# Designing a minibinder against an XkdX family protein

The target is an XkdX family protein from Eubacteriales.

Target sequence: MGRTFEEIQAMAADPWSNDACRGYVIWAMENCGFKPPEIKQVVAELYTVFDFKTIEEAASHYYESSF

Starting binder sequence: SPPPPTPAQRALRSSYLGEIDSKLAEARRKVAEIAARSGDRGRVRANQEMLRGFEAHVGRLSVETEASDLRKAIRMLEIALSDLDQ

Predicted complex (target, then binder):
């Protein structure tokens, strides 16, 4: 049974949002007292790591960290 | 505003775009095969409308598109190809 493009798009929907994650990081860094240049540097690096690491790899990285 | 992609990011994204183009070409072939052989004109029309959606969506993708969105397009095409096989 064939589905429409919109139905397939909804099926592939990911609750993860790169924009939302970058937003949470900005809030966290502001709350911790980081200054705008420092926040800008971290946000720029998030663009890079989101390309090269999957959500699963990121979760493992946290679980294996000391943080 | 997002920083420009690095050469490494461009290479990764181009690889995904190549995979997307290959899967879209396969979807076009399957849609055409079904249109040529099926008596079910409703199915044929639905497949063509679905394909038009993919053509429009893929047309907006580029090396400026984050890899996660490119991977999502691959998943979407995989679903479409599976549907076309049924």

Every structure and binding change described here comes from computational prediction, not from measurement.

## 1. Met50→Tyr + Gly53→Leu

It would seem that Met50→Tyr + Gly53→Leu leaves predicted affinity lower than in the starting design, our first reference. In binder helix 2, Tyr50 rests on target Ile8 as methionine did, and Leu53 packs against target Phe5, which glycine only grazed. Elsewhere, binder Asp83 loses its hydrogen bond to the backbone of target Arg3, so the added bulk may disturb the fit. The reference stays.

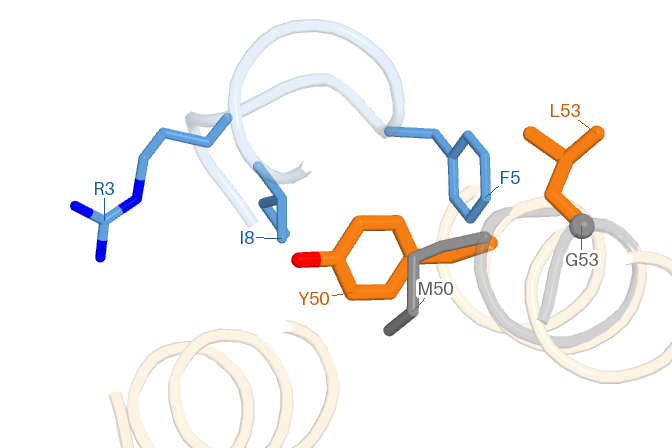
Met50→Tyr + Gly53→Leu near target Arg3, Phe5 and Ile8, with the old binder laid onto the new pose, old side chains gray, new ones orange and target residues blue. The close-ups each come from a single predicted structure, whose polar contacts are dashed; the text goes by what most predictions agree on, which may be fewer bonds.

## 2. Glu66→His + Ser68→Val

What Glu66→His + Ser68→Val produces is essentially unaltered predicted binding. In the binder loop before helix 3, His66 gives up glutamate's salt bridge to target Arg22 and hydrogen bond to target Asn18. Binder Val68 loses serine's bond to the same asparagine. Removing a negative charge near target Asp19 and Asp51 may offset these losses. Neither mutation is kept.

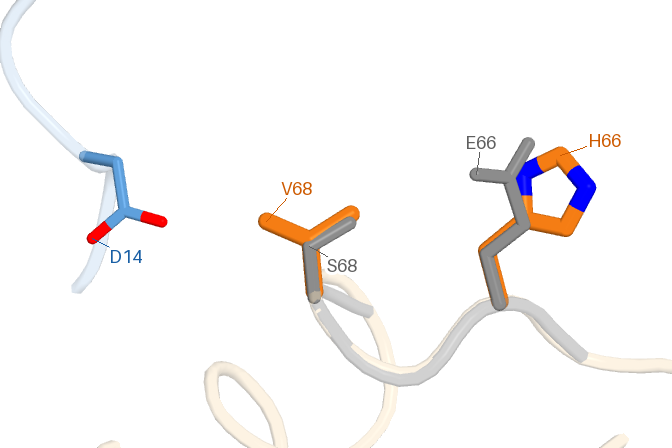
Glu66→His + Ser68→Val near target Asp14, with the old binder laid onto the new pose.

## 3. Ala8→Arg + Lys72→Gln

In the modelled complex, the Ala8→Arg + Lys72→Gln candidate binds more favorably than the reference. In binder helix 1, the long Arg8 side chain lies against target Phe52, which alanine hardly reached. In helix 3, Gln72 keeps lysine's contact with target Ala12 and adds a hydrogen bond to its backbone. Binder Arg71 also gains a bond to the backbone of target Phe50. Either mutation could be responsible, and both enter the new reference.

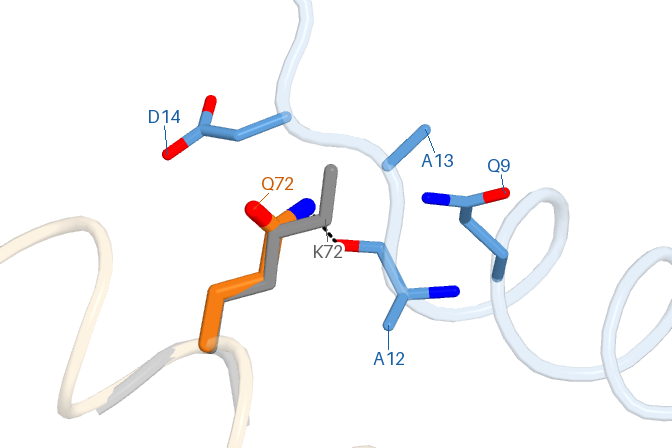
Lys72→Gln beside target Gln9, Ala12, Ala13 and Asp14.

## 4. Arg8→Leu + Glu66→Gln + Arg75→Tyr

When you put Arg8→Leu + Glu66→Gln + Arg75→Tyr into the binder, predicted affinity falls. Leu8 loses contact with target Phe52, and neutral Gln66 keeps none of glutamate's interactions. Binder Pro2, Pro3 and Gln9 also lose their hold on target Tyr47. Tyr75 sits more firmly on target Ala12 than arginine did, but apparently cannot compensate. The reference is unchanged.

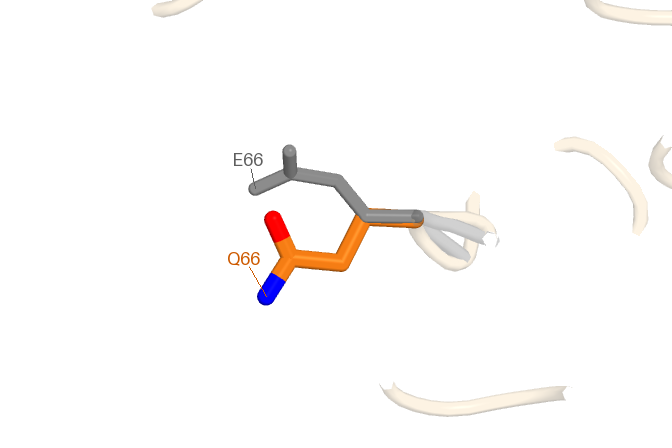
Glu66→Gln, with the old binder laid onto the new pose and no target residue close enough to draw.

## 5. Phe54→Trp + Glu66→Gln

It would seem that Phe54→Trp + Glu66→Gln leaves predicted affinity far lower. In the reference, Phe54 of binder helix 2 nestles against target Phe5 and Ile8. The candidate cannot be placed reliably on the target, so its contacts are unknown. Tryptophan may be too large for this site, although the lost charge at position 66 could also contribute. Both mutations are dropped.

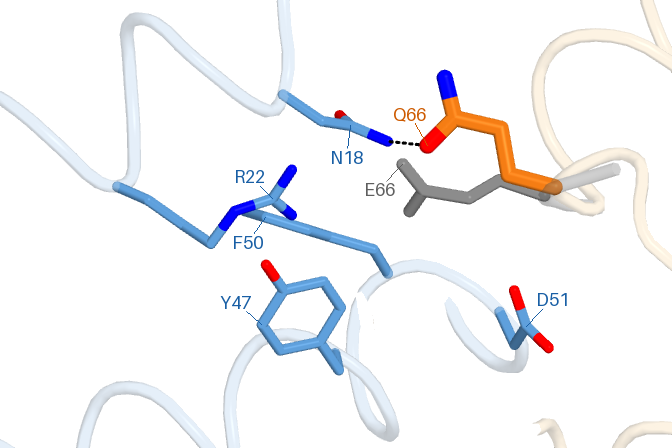
Glu66→Gln with target Asn18, Arg22, Tyr47, Phe50 and Asp51.

## 6. Phe54→Arg + Glu66→Asn + Ser68→Glu

What Phe54→Arg + Glu66→Asn + Ser68→Glu produces is much weaker predicted binding. No dependable binding geometry emerges, so we can only reason from the reference, which stands. Binder Arg54 would bring a charge to the hydrophobic patch at target Phe5 and Ile8, while the other mutations replace two hydrogen-bond partners of target Asn18.

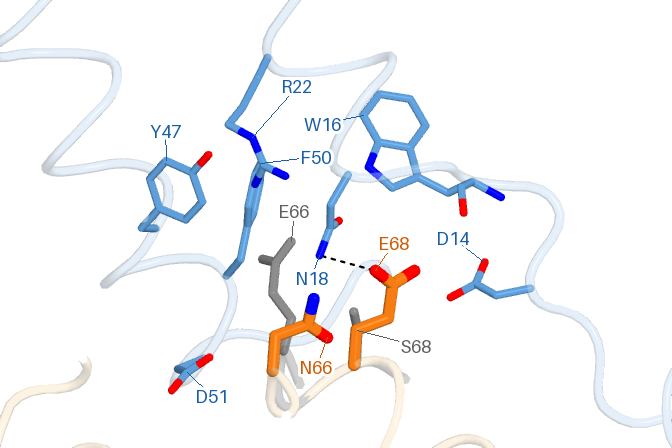
Glu66→Asn + Ser68→Glu with target residues including Trp16, Asn18, Arg22 and Asp51.

## 7. Leu12→Ile + Met76→His

In the modelled complex, the Leu12→Ile + Met76→His candidate binds far less favorably than the reference, and its placement is uncertain. In the reference, binder Leu12 touches target Asp51 and Phe52, while binder Met76 spans target Phe5, Ile8, Gln9 and Ala12. A polar, rigid histidine ring may substitute poorly for flexible methionine, and isoleucine branches closer to the backbone than leucine. Neither is kept.

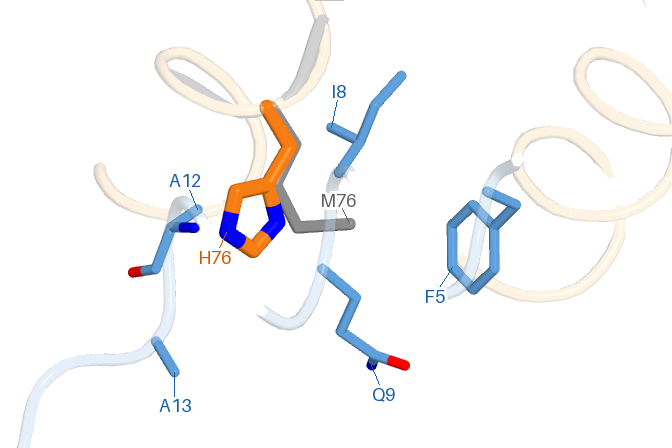
Met76→His near target Phe5, Ile8, Gln9, Ala12 and Ala13, with the candidate laid onto the earlier pose.

## 8. Met50→Tyr + Phe54→Arg

When you put Met50→Tyr + Phe54→Arg into the binder, predicted affinity falls sharply. Both original residues, one helical turn apart, cover target Phe5 and Ile8. Again there is no trustworthy model of the new contacts. The result fits the idea that arginine suits this nonpolar patch poorly, but Tyr50 also appeared in the weaker candidate 1. The reference stays.

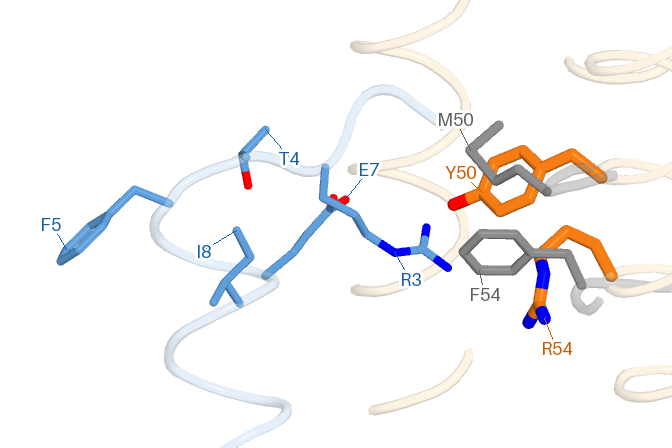
Met50→Tyr + Phe54→Arg with target Arg3, Thr4, Phe5, Glu7 and Ile8.

## 9. Gln9→Lys + Glu66→Met + Arg71→Gly

It would seem that Gln9→Lys + Glu66→Met + Arg71→Gly leaves computed affinity lower. In the reference, binder Gln9 hydrogen-bonds to target Asp51 and the backbone of target Tyr47, and binder Arg71 bonds to the target backbone at Phe50 and Asp51. None of the three replacements makes a lasting contact, and binder Pro2, Pro3 and Arg8 lose their packing. This polar network probably steadies neighboring contacts too. We keep the reference.

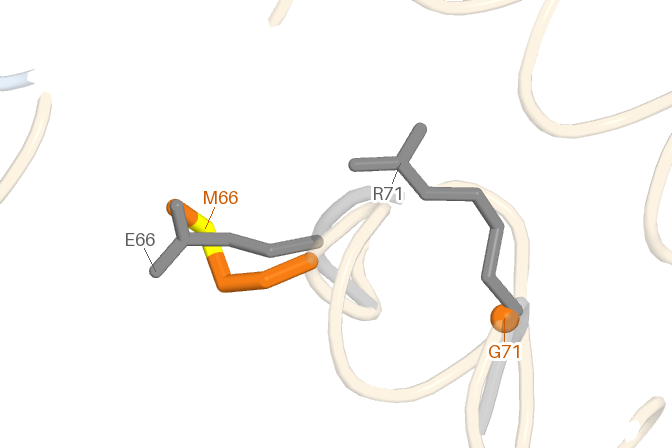
Glu66→Met + Arg71→Gly, with the old binder laid onto the new pose and no target residue near enough to show.

## 10. Pro2→Ala + Leu12→Ile + Ile79→Ala

What Pro2→Ala + Leu12→Ile + Ile79→Ala produces is much weaker predicted binding. Binder Ala2 still meets target Tyr47, but Ile12 loses target Asp51 and retains only Phe52. In helix 3, isoleucine at position 79 covered target Ile8 and Met11, whereas alanine just brushes the former. Thinner packing at both sites is a plausible cause. Nothing is carried forward.

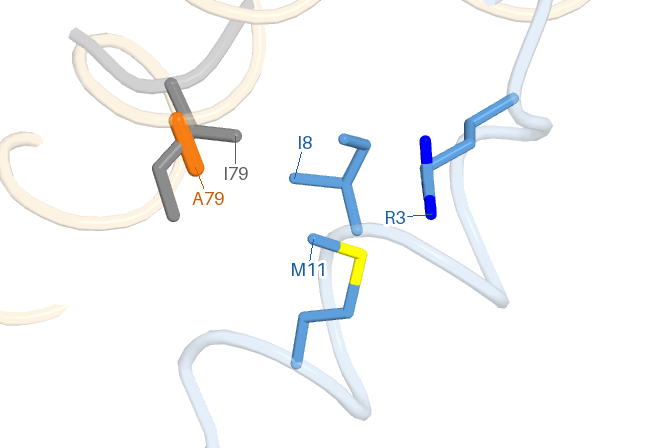
Ile79→Ala beside target Arg3, Ile8 and Met11.

## 11. Gly53→Glu + Ser68→Phe + Ser82→Ala

In the modelled complex, the Gly53→Glu + Ser68→Phe + Ser82→Ala candidate binds far more favorably than the reference. Near the start of binder helix 3, Phe68 trades serine's hydrogen bond to target Asn18 for packing against target Asp14, Trp16 and Ile55. Binder Glu53 leans on target Phe5, despite the like charge of target Glu6 nearby. Position 82 has no stable contact before or after.

Covering a new, largely hydrophobic patch with an aromatic ring is the likeliest explanation, though the effects are not separated. All three mutations enter the new reference.

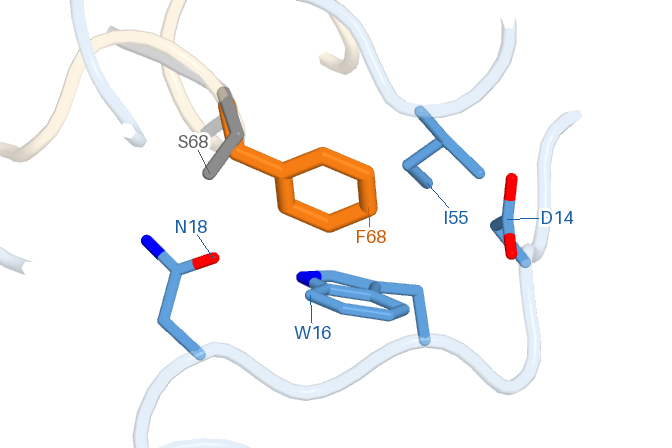
Ser68→Phe with target Asp14, Trp16, Asn18 and Ile55.

## 12. Asp21→Arg + Phe68→Ser + Gln72→Val

When you put Asp21→Arg + Phe68→Ser + Gln72→Val into the binder, predicted affinity falls steeply. Ser68 recovers its bond to target Asn18 but leaves the patch around target Trp16. Val72 touches target Ala12, yet its side chain cannot hydrogen-bond as glutamine did. Binder position 21 stays out of contact. This supports a role for Phe68 without isolating it, and the reference holds.

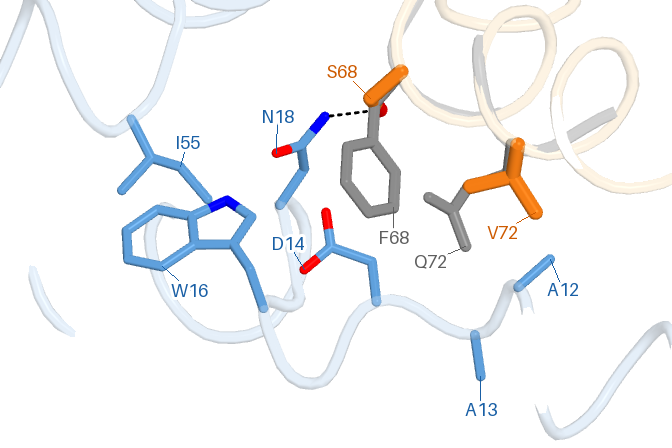
Phe68→Ser + Gln72→Val with target residues including Ala12, Trp16, Asn18 and Ile55.

## 13. Gln9→Tyr + Arg71→Tyr

It would seem that Gln9→Tyr + Arg71→Tyr leaves predicted affinity far lower. Both original binder residues hydrogen-bond to target Asp51, and neither tyrosine finds a steady partner. The binder shifts, and its Pro2 and Pro3 leave target Tyr47. Bulky rings apparently cannot reproduce the geometry of these flexible polar side chains. The candidate is set aside.

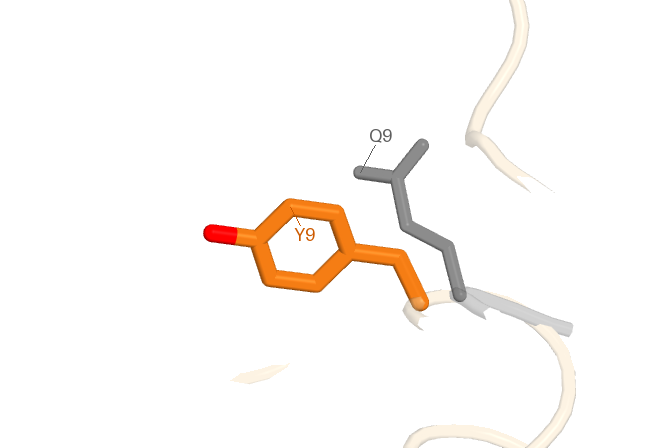
Gln9→Tyr, with the old binder laid onto the new pose and no target residue within drawing range.

## 14. His57→Ile + Glu66→Tyr + Arg71→His

What His57→Ile + Glu66→Tyr + Arg71→His produces is much weaker computed binding. Binder Ile57 preserves histidine's contact with target Phe5. However, Tyr66 loses all of glutamate's partners, and His71 loses the bond to the backbone of target Asp51. The binder shifts and sheds further contacts with target Tyr47, which a new salt bridge from binder Arg75 to target Asp14 seems unable to offset. The reference stays.

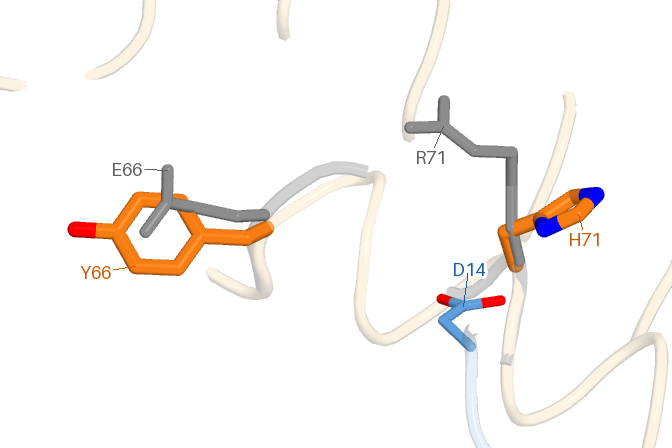
Glu66→Tyr + Arg71→His near target Asp14, with the old binder laid onto the new pose.

## 15. Asn47→Asp + Glu53→Lys + Phe68→Gln

In the modelled complex, the Asn47→Asp + Glu53→Lys + Phe68→Gln candidate binds less favorably than the reference. Binder Lys53 turns a like-charge pairing with target Glu6 into a salt bridge, and Gln68 hydrogen-bonds to target Asn18 and the backbone of target Trp16. Binder position 47 has no regular partner either way. The new polar bonds appear to be worth less than the lost aromatic packing, and none of the mutations is kept.

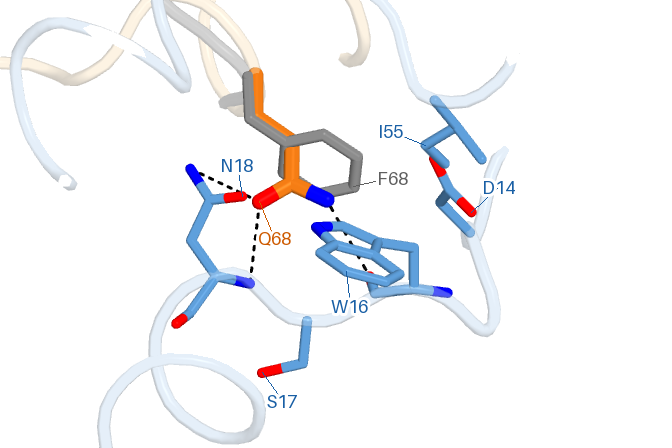
Phe68→Gln with target Asp14, Trp16, Ser17, Asn18 and Ile55.

## 16. Arg8→Glu + Glu53→Lys + Phe54→Met

When you put Arg8→Glu + Glu53→Lys + Phe54→Met into the binder, predicted affinity falls sharply. Lys53 again pairs with target Glu6, but Glu8 scarcely reaches target Phe52, where arginine packed. Met54 keeps target Phe5 and loses target Ile8, suggesting that this position needs a particular shape as well as hydrophobicity. The reference is unchanged.

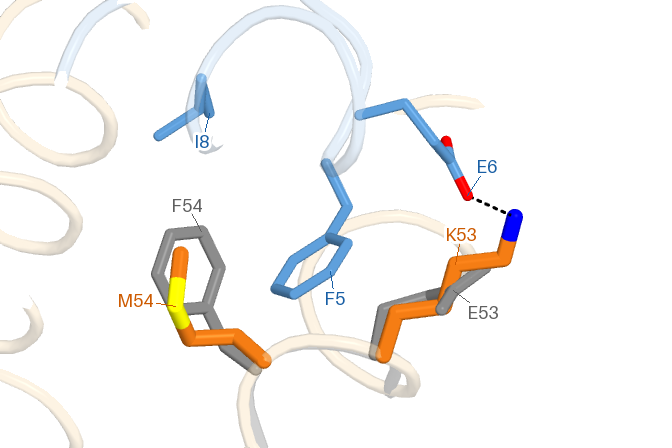
Glu53→Lys + Phe54→Met beside target Phe5, Glu6 and Ile8.

## 17. Arg8→Glu + Glu53→Lys + Gln72→Val

It would seem that Arg8→Glu + Glu53→Lys + Gln72→Val leaves predicted affinity lower. Binder Glu8 and Lys53 behave as in candidate 16, while Val72 gives up the hydrogen bond to the backbone of target Ala12. Because the two candidates share their other mutations, the smaller decline here suggests that Phe54→Met costs more than Gln72→Val. We keep the reference.

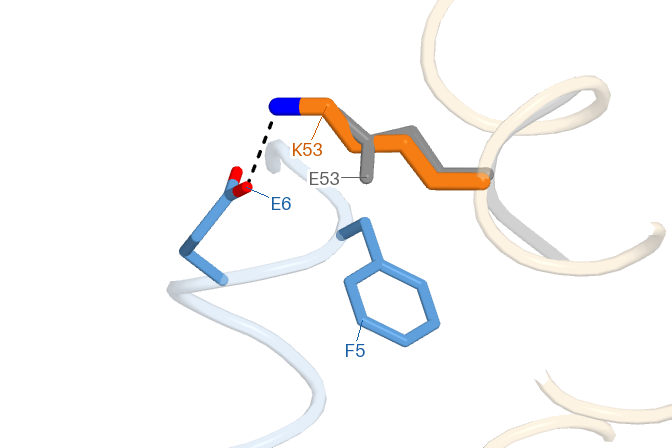
Glu53→Lys beside target Phe5 and Glu6.

## 18. Pro2→Asp + Gln9→Asn

What Pro2→Asp + Gln9→Asn produces is much weaker predicted binding. Binder Asp2 stays against target Tyr47 and adds a hydrogen bond to it. Asn9, one methylene shorter than glutamine, still bonds to target Asp51 but misses the target's Tyr47 backbone and Phe52. Reach probably matters here, though losing proline's rigidity may also count. Both mutations are dropped.

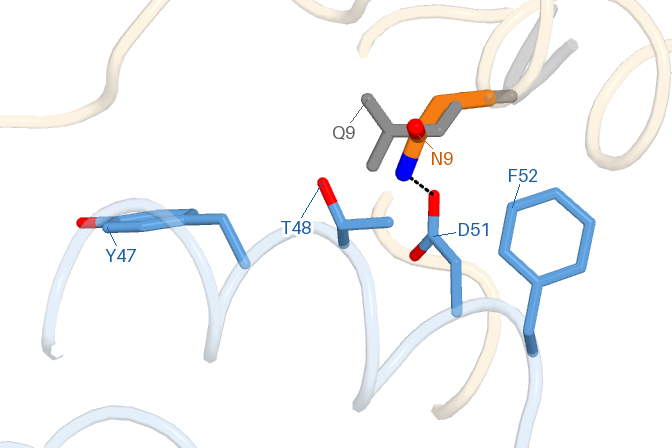
Gln9→Asn with target Tyr47, Thr48, Asp51 and Phe52.

## 19. Pro2→Leu + Gln9→Met

In the modelled complex, the Pro2→Leu + Gln9→Met candidate binds less favorably than the reference. Binder Leu2 touches target Arg22 as well as Tyr47, and binder Met9 lies along target Tyr47, Thr48, Asp51 and Phe52. Glutamine's hydrogen bonds are gone, however, and broader packing apparently does not replace them. The reference stands.

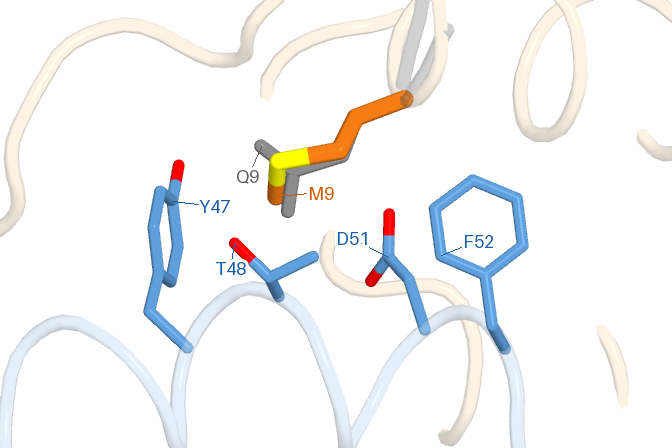
Gln9→Met with target Tyr47, Thr48, Asp51 and Phe52.

## The best design and what the predictions favor

The best design is candidate 11, which carries Ala8→Arg + Gly53→Glu + Ser68→Phe + Lys72→Gln + Ser82→Ala. It is predicted to bind far better than the starting design, with a confidently modelled interface.

Final binder sequence: SPPPPTPRQRALRSSYLGEIDSKLAEARRKVAEIAARSGDRGRVRANQEMLREFEAHVGRLSVETEAFDLRQAIRMLEIALADLDQ

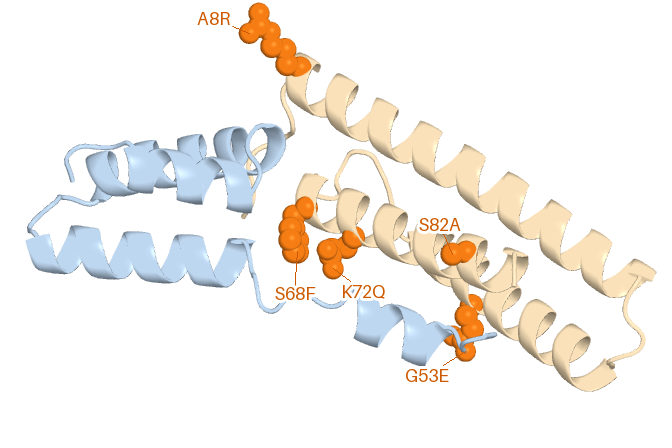
The whole final complex, with the target pale blue, the binder pale orange and side chains that differ from the start as orange spheres.

Since every candidate combines mutations, preferences at single positions are inferences. On the target surface formed by Phe5, Ile8, Met11 and Ala12, the predictions favor well-fitted hydrophobic side chains: binder Phe54, Met76 and Ile79, flanked by Met50, Glu53 and His57. At its edges, binder Gln72 bonds to the backbone of target Ala12, and binder Asp83 pairs with target Arg3. Against target Trp16 and Ile55, they favor phenylalanine at binder position 68 over serine or glutamine.

Around target Tyr47, Asp51 and Phe52, the predictions favor polar side chains with enough reach, namely binder Gln9, Arg8 and Arg71, alongside the packing of Leu12 and the salt bridge from Arg13. Binder Glu66 pairs with target Arg22, although one candidate replaces it at no clear predicted cost.

The predictions argue against changing the size or charge of binder Phe54, trimming Ile79, swapping Leu12 for isoleucine, or removing the hydrogen bonds of Gln9 and Arg71. They favor covering new target surface while keeping these anchors, over gaining a salt bridge or extra packing at an anchor's expense.